The target is a type II toxin-antitoxin system RelE/ParE family toxin.

Target sequence: MEKVVKKVIYSSKFFNDLQTIYLYGYEALGSTIADIFQEKILHLTYGLSYQSYLYPECRHLATKTQIYRNIILDDYLIIYRIKSTKIKVLRVLHGSRKIKTIKAVKKIKTK

Starting nanobody, numbered sequentially: DVQLQASGGGSVQAGGSLRLSCVASQNIFEDSLSGWYRQVPGSQRERVALILQERTFYAGSVEGRFTISRDNAKNSIYLQMNNLKPEDSAVYYCRAIHGGDYWGQGTQVTVSS

Predicted starting complex, target first:
């Protein structure tokens, strides 16, 4: 049985989020911990190419086909969207962010 | 069955520069999470620099001094290391994740004060 591998693409907002998280972790815990956390986010998201259905639906972005999903990493939500051949990593947000901010993820442009 | 070959290490004085190269036996770097790691004996390998698509990521200790780049035509990634410090001394390994997890054999960098 042939394994289906989806292309992973990233929004510009995700990279801005990633930078904000890095700077926060650097300031609070030092560069070594911030480097490890950033690498873990990158590896988890790139691994979505072959395990995108492993993680649960993002409950604030419910759809009939459950295409909006999230990885929970510590206090952060990594939000992504599943399409037939692509995975789009949309945001990485602190779980305490307002529901309005999480729901706005649907408006992120592909590309 | 992908092989990575790292090269370009050597001995330099503090403040000097080196350029590391990693060539792959197949064209895998364009569509991979890849980069450079380093290891001092007795420690775990640590990330130095990563490249993913068009974005680059650096360890805080090397930010502004090191630059990772990719040349898809040569199946290669590079690490330009400027303003080297004794604490940059380590074995440097390239890595690529593309359907598998591939590591180069390493190249020694030694920076004397």
């Amino acid at each position: 049985m042939e394994k289906v591998v989806k292309k992973v693409i990233y929004s510009s907002k995700f990279f801005n989020d990633l930078q904000t998280i890095y700077l926060y972790g650097y300031e609070a815990l030092g560069s070594t911990i911030a480097d490890i956390f950033q690498e873990k986010i990158l590896h988890l998201t790139y691994g979505l190419s072959y395990q995108s259905y492993l993680y649960p639906e993002c409950r604030h972005l419910a759809t009939k086909t459950q295409i909006y999903r999230n990885i929970i990493l510590d206090d952060y939500l990594i939000i992504y969207r599943i399409k037939s051949t692509k995975i789009k990593v949309l945001r990485v947000l602190h779980g305490s962010r307002k529901i309005k901010t999480i729901k706005a993820v649907k408006k992120i442009k592909t590309k | 069955d992908v092989q990575l070959q790292a090269s370009g290490g050597g001995s330099v004085q503090a403040g000097g520069s080196l350029r590391l190269s990693c060539v792959a036996s197949q064209n895998i770097f364009e569509d991979s999470l890849s980069g450079w790691y380093r290891q001092v004996p007795g420690s775990q390998r640590e990330r130095v620099a990563l490249i993913l698509q068009e974005r680059t990521f650096y360890a805080g200790s090397v930010e502004g001094r090191f630059t990772i780049s990719r040349d898809n035509a040569k199946n290669s990634i590079y690490l330009q290391m400027n303003n080297l410090k004794p604490e940059d001394s380590a074995v440097y390994y390239c890595r690529a994740i593309h359907g598998g997890d591939y590591w180069g054999q390493g190249t020694q960098v030694t920076v004397s004060s």

The binding outcomes below rest on predicted structures, and both are computed rather than measured.

Mutant 1 gives the binder alanine in place of Ser32 (CDR1) and glycine in place of Gln53 (CDR2). The serine grazes target Tyr46, and the glutamine hydrogen-bonds to the backbone of target Val8. Predicted binding drops sharply, leaving the starting nanobody as the running best. No reliable pose emerges, so contacts cannot show which substitution is responsible.

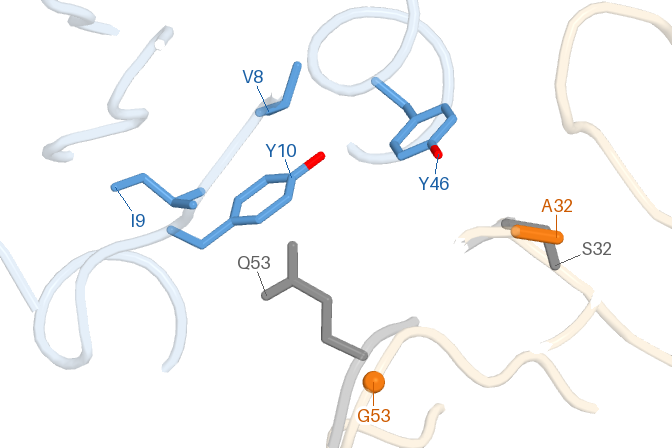
Binder Ala32 and Gly53, laid onto the starting pose, are shown with target Val8, Tyr10 and Tyr46 (old side chains gray, new ones orange, target residues blue). In every panel, a dashed line is a polar contact in that particular model; some don't hold up in repeat predictions, and the text doesn't count them.

Mutant 2 has serine in place of Asp31 and aspartate in place of Ser32, both in CDR1. The Asp31 backbone hydrogen-bonds to target Tyr46, which Ser32 only brushes. Computationally, this mutant binds comparably to the running best, and it is not retained. Binder Ser31 skims target Lys7, while binder Asp32 hydrogen-bonds to and rests against target Tyr46. That ring also gains binder Ile97 as a neighbor but loses binder Leu52, suggesting an even exchange.

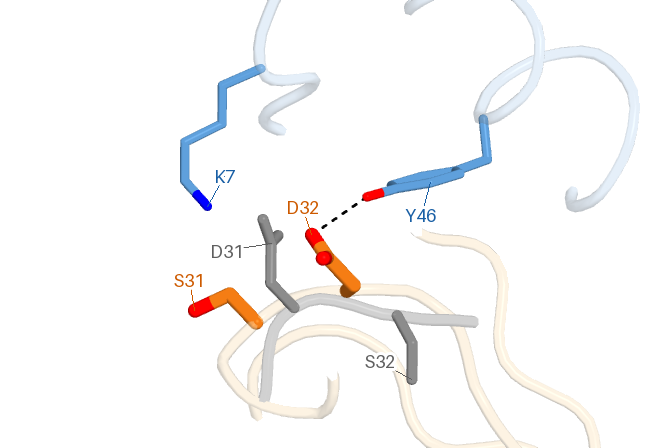
Binder Ser31 and Asp32 are shown with target Lys7 and Tyr46.

Mutant 3 carries methionine in place of Asp31, histidine in place of Leu33 (CDR1) and methionine in place of Leu52 (CDR2). All three original residues meet target Tyr46; Leu33 also covers target Leu42 and His43, and Leu52 covers target Tyr10. The sequence is predicted to bind more loosely and is discarded. Its pose is uncertain, although a polar histidine may be a poor partner for this largely hydrophobic patch.

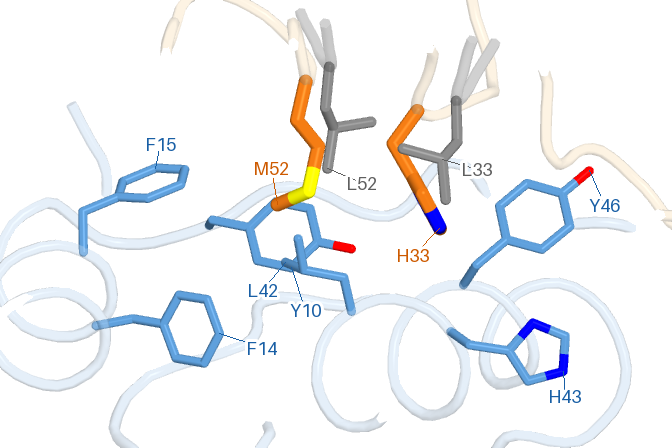
Binder His33 and Met52 are shown with target Tyr10, Leu42, His43 and Tyr46.

Mutant 4 has glycine in place of Gln53, tyrosine in place of Arg55 (CDR2) and glutamate in place of Ile97 (CDR3). Beforehand, the glutamine bonds to the target Val8 backbone, the arginine lies against target Phe15, and the isoleucine scarcely reaches target His43 and Tyr46. Modelled binding rises, making this the running best. Binder Gly53 has no stable contact, and Tyr55 stays on target Phe15. Binder Glu97 hydrogen-bonds to target His43 and leans on target Tyr46. In the binder framework, Tyr37 gains a hydrogen bond to target His43, and Arg47 gains one to the target Asp35 backbone. These polar additions plausibly outweigh the lost bond, though no substitution can be credited alone.

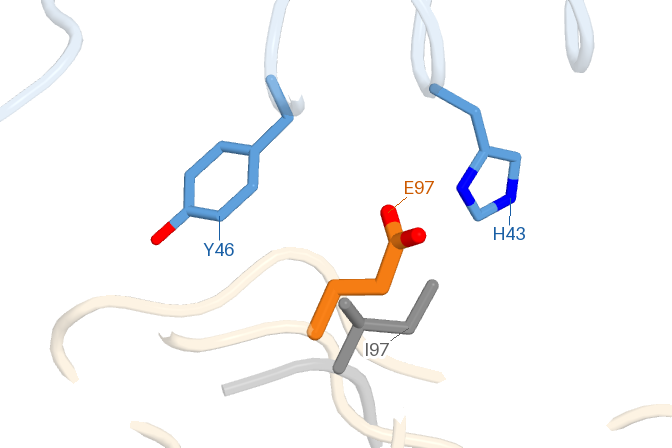
Glutamate in place of binder Ile97 is shown with target His43 and Tyr46.

Mutant 5 introduces valine in place of Leu52, which spans target Tyr10 and Tyr46, and leucine in place of Gly99 (CDR3), which has no regular partner. Its computed binding compares unfavorably with the running best, which stands. Binder Leu99 reaches target Val5, and the binder Ser32 backbone bonds to target Tyr46. However, Val52 loses target Tyr10, and binder Arg47 loses its bond to the target Asp35 backbone. Valine may be too short to bridge both rings.

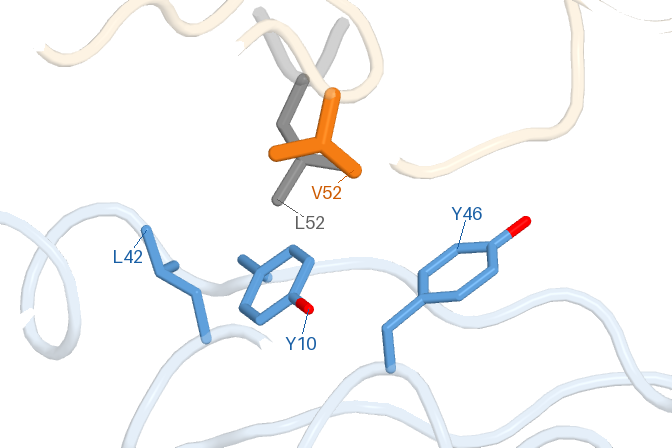
Valine in place of binder Leu52 is shown with target Tyr10, Leu42 and Tyr46.

Mutant 6 pairs glycine in place of His98 (CDR3), which lightly touches target Tyr46, with leucine in place of the unengaged Gly99. The sequence is expected to bind more loosely and is set aside. Binder Leu99 again meets target Val5, while Gly98 grazes target Tyr46 and Ser49. These contacts do not explain the decline.

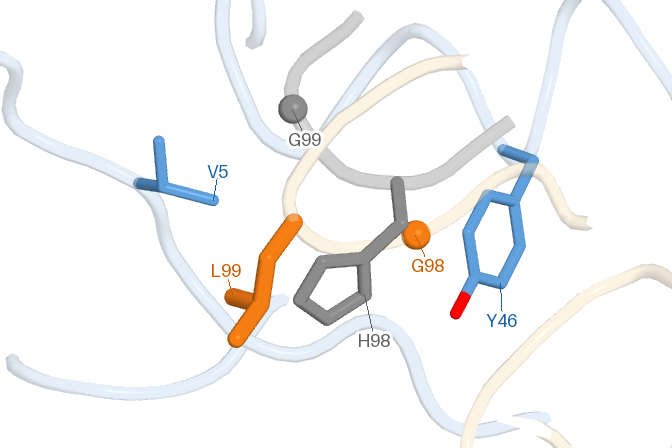
Binder Gly98 and Leu99 are shown with target Val5 and Tyr46.

Mutant 7 has leucine in place of Phe57 (CDR2) and lysine in place of Arg95 (CDR3). The phenylalanine sits among target Phe15, Leu18, Gln38 and Leu42; the arginine forms a salt bridge with target Glu39 and hydrogen-bonds to target His43. Predicted binding falls steeply, and neither substitution is kept. The mutant cannot be placed with confidence. Leucine may fill the site less well, or lysine may not reproduce the branched hydrogen bonding of arginine.

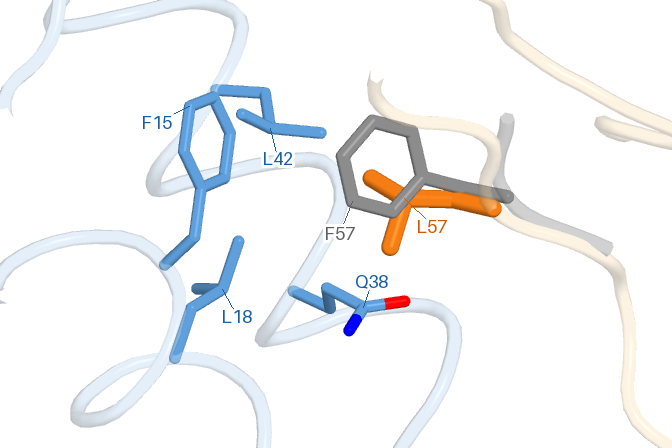
Leucine in place of binder Phe57 is shown with target Phe15, Leu18, Gln38 and Leu42.

Mutant 8 carries lysine in place of Tyr55, which rests on target Phe15, and glycine in place of His98, at the edge of target Tyr46. Computationally, it binds less favorably than the running best and is dropped. Both contacts persist, leaving the cause unclear, though lysine may offer the target ring a poorer surface than tyrosine does.

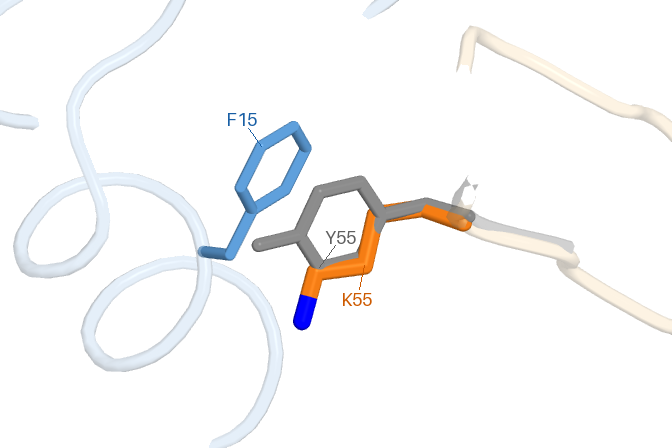
Lysine in place of binder Tyr55 is shown with target Phe15.

Mutant 9 combines alanine in place of Ser32, valine in place of Leu52 and glycine in place of His98. The serine and histidine brush target Tyr46, while the leucine bridges target Tyr10 and Tyr46. The sequence is predicted to bind far more loosely and is discarded. Binder Val52 holds only target Tyr10, and binder Arg47 loses its bond to the target Asp35 backbone. Valine again covers just one ring, consistent with insufficient reach, although the other substitutions may contribute.

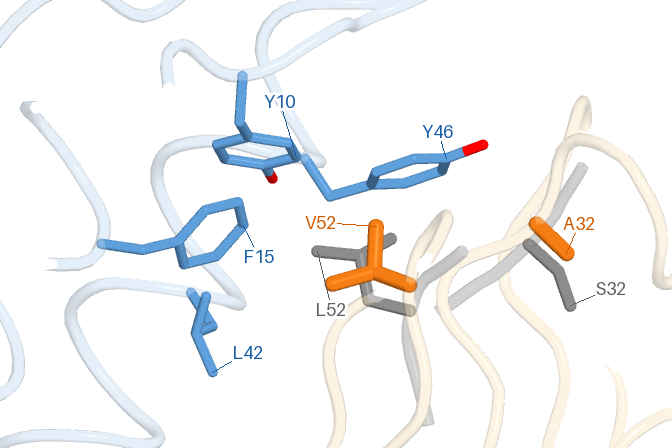
Binder Ala32 and Val52 are shown with target Tyr10, Phe15, Leu42 and Tyr46.

Mutant 10 has isoleucine in place of Leu33, which lies against target Leu42, His43 and Tyr46, and phenylalanine in place of Tyr58 (CDR2), which skims target Tyr22 and Asp35. Modelled binding drops, so the running best stands. Both positions keep their partners, but hydrogen bonds from binder Arg47 to the target Asp35 backbone and from binder Arg95 to target His43 disappear. Isoleucine branches closer to the backbone and may disturb the surrounding fit.

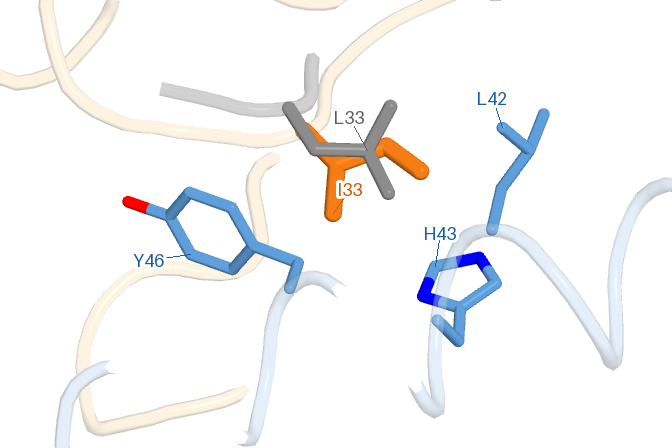
Isoleucine in place of binder Leu33 is shown with target Leu42, His43 and Tyr46.

Mutant 11 starts from the same contacts, with tryptophan in place of Leu33 and asparagine in place of Tyr58. Its computed binding compares favorably with the running best, which it replaces. The pose shifts: binder Trp33 lies across target Glu39 and Leu42, and binder Asn58 has no lasting contact. Binder Ser32 settles onto target Tyr46, binder Leu50 meets target Leu42, and binder Arg47 adds a salt bridge to target Glu39. In exchange, binder Asp31 loses its bond to target Tyr46, and binder Tyr37 loses its packing against target Glu39 and its bond to target His43. The broad indole may drive this rearrangement, but it is not tested separately.

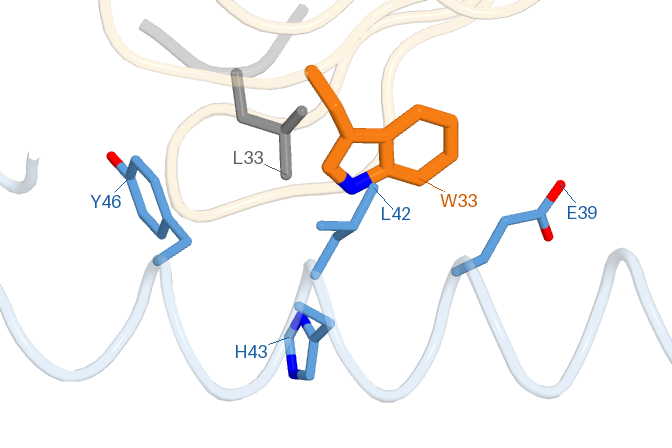
Tryptophan in place of binder Leu33 is shown with target Glu39, Leu42, His43 and Tyr46.

Mutant 12 carries leucine in place of Phe57, now against target Leu18 and Gln38, and proline in place of Gly99, whose backbone now hydrogen-bonds to target Tyr46. The sequence is expected to bind much more loosely and is not retained. Binder Leu57 meets target Phe15 and Leu18, while binder Pro99 disengages. The pose moves, and despite some new contacts, binder Trp33 and Tyr37 lose interactions with target Glu39, and binder Ser32 slips off target Tyr46. Proline restricts the backbone and lacks an amide hydrogen, either of which could explain the lost bond at position 99.

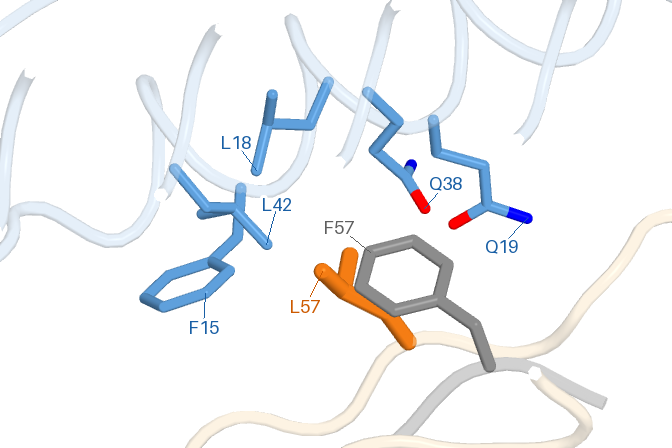
Leucine in place of binder Phe57 is shown with target Phe15, Leu18, Gln19 and Gln38.

Mutant 13 starts from those same contacts, with serine in place of Phe57 and histidine in place of Gly99. Predicted binding rises, and both substitutions enter the running best. Binder Ser57 only skirts target Gln19, Tyr22 and Gln38. Binder His99 keeps the backbone bond to target Tyr46, adds a side-chain hydrogen bond to it, and nestles against target Tyr46 and Tyr50. A polar ring suits these tyrosines and probably compensates for the reduced packing at binder position 57.

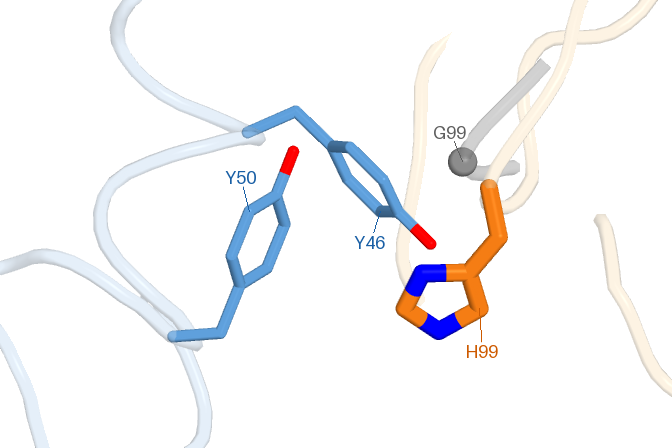
Histidine in place of binder Gly99 is shown with target Tyr46 and Tyr50.

Mutant 14 has arginine in place of Ser32, which rests on target Tyr46, and phenylalanine in place of Leu50 (CDR2), which abuts target Leu42. Computationally, it binds far less favorably than the running best and is dropped. Both positions keep their partners. Binder Trp33 gains contact with target Tyr46, but binder His99 loses its packing and side-chain bond there, and binder Glu97 no longer lies against target His43. The added bulk may displace CDR3.

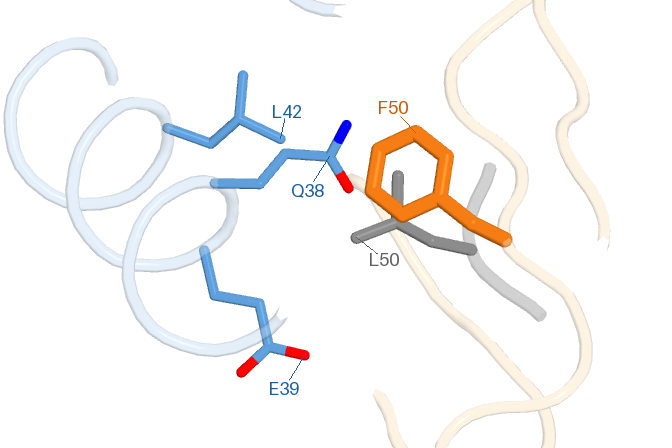
Phenylalanine in place of binder Leu50 is shown with target Gln38, Glu39 and Leu42.

Mutant 15 carries phenylalanine in place of both Leu50 and Tyr55. The leucine touches target Leu42; the tyrosine now covers target Phe15, Leu18 and Gln19 and hydrogen-bonds to target Gln19 and Gln38. The sequence is predicted to bind far more loosely and is discarded. Binder Phe50 keeps target Leu42, but binder Phe55 retains only target Phe15. The missing hydroxyl probably matters, although Phe50, shared with mutant 14, may also be costly.

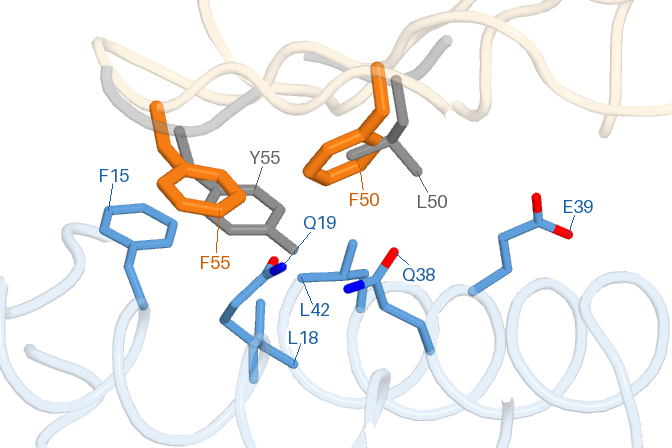
Binder Phe50 and Phe55 are shown with target Phe15, Gln19, Gln38 and Leu42.

Mutant 16 has methionine in place of Trp33, isoleucine in place of Leu52 and asparagine in place of Tyr55. The tryptophan covers target Glu39 and Leu42, the leucine meets target Tyr10, Phe15 and Leu42, and the tyrosine makes the contacts just described. Modelled binding drops sharply, and the running best stands. In a shifted pose, binder Met33 trades target Glu39 for target His43 and Tyr46, Ile52 loses target Leu42, and Asn55 keeps only target Phe15. Binder Asp31 gains a salt bridge to target Lys7, while binder Arg47 loses its bridge to target Glu39. Removing two large rings together plausibly leaves the interface underfilled.

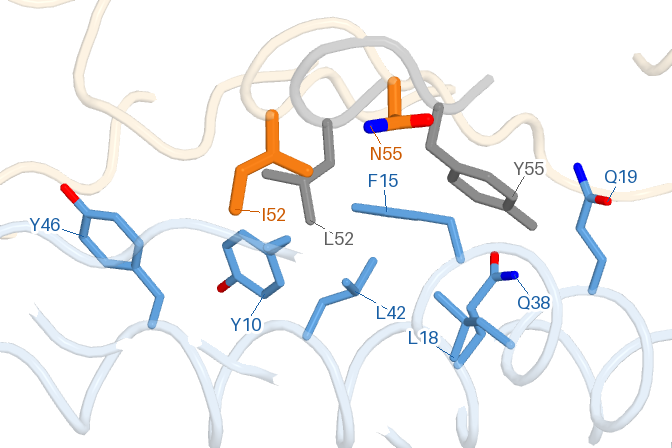
Binder Ile52 and Asn55 are shown with target Tyr10, Phe15, Gln19, Gln38 and Leu42.

The best design overall is mutant 13, which includes the substitutions of mutants 4 and 11. Its interface is confidently modelled, and it is predicted to bind far better than the starting nanobody.

Final sequence: DVQLQASGGGSVQAGGSLRLSCVASQNIFEDSWSGWYRQVPGSQRERVALILGEYTSNAGSVEGRFTISRDNAKNSIYLQMNNLKPEDSAVYYCRAEHHGDYWGQGTQVTVSS

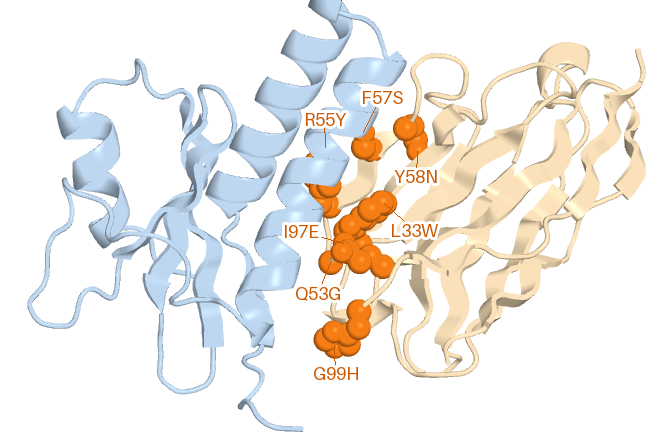
The final complex is shown with the target pale blue, the binder pale orange and side chains that differ from the start as orange spheres.

The predictions favor a binder that covers the target's helical surface with hydrophobic and aromatic side chains while pairing its polar groups. Binder Trp33, Leu50 and Leu52 surround target Leu42, with Leu52 also reaching target Tyr10 and Phe15. Binder position 55 appears to need both a ring, for target Phe15 and Leu18, and a hydroxyl, for target Gln19 and Gln38. The acidic target residues Asp35 and Glu39 are met by binder Arg47, with binder Arg95 and Tyr37 also engaging the glutamate. In CDR3, the predictions favor a hydrogen-bond acceptor at position 97 for target His43 and a polar ring at position 99 for target Tyr46 and Tyr50.

They disfavor binders with phenylalanine at position 50, replacements for Leu52 or Tyr55, glycine at 98, or leucine or proline at 99. Leucine at 57 also fares poorly, although serine is accepted there alongside His99. Because every mutant carries several substitutions, each of these preferences remains an inference.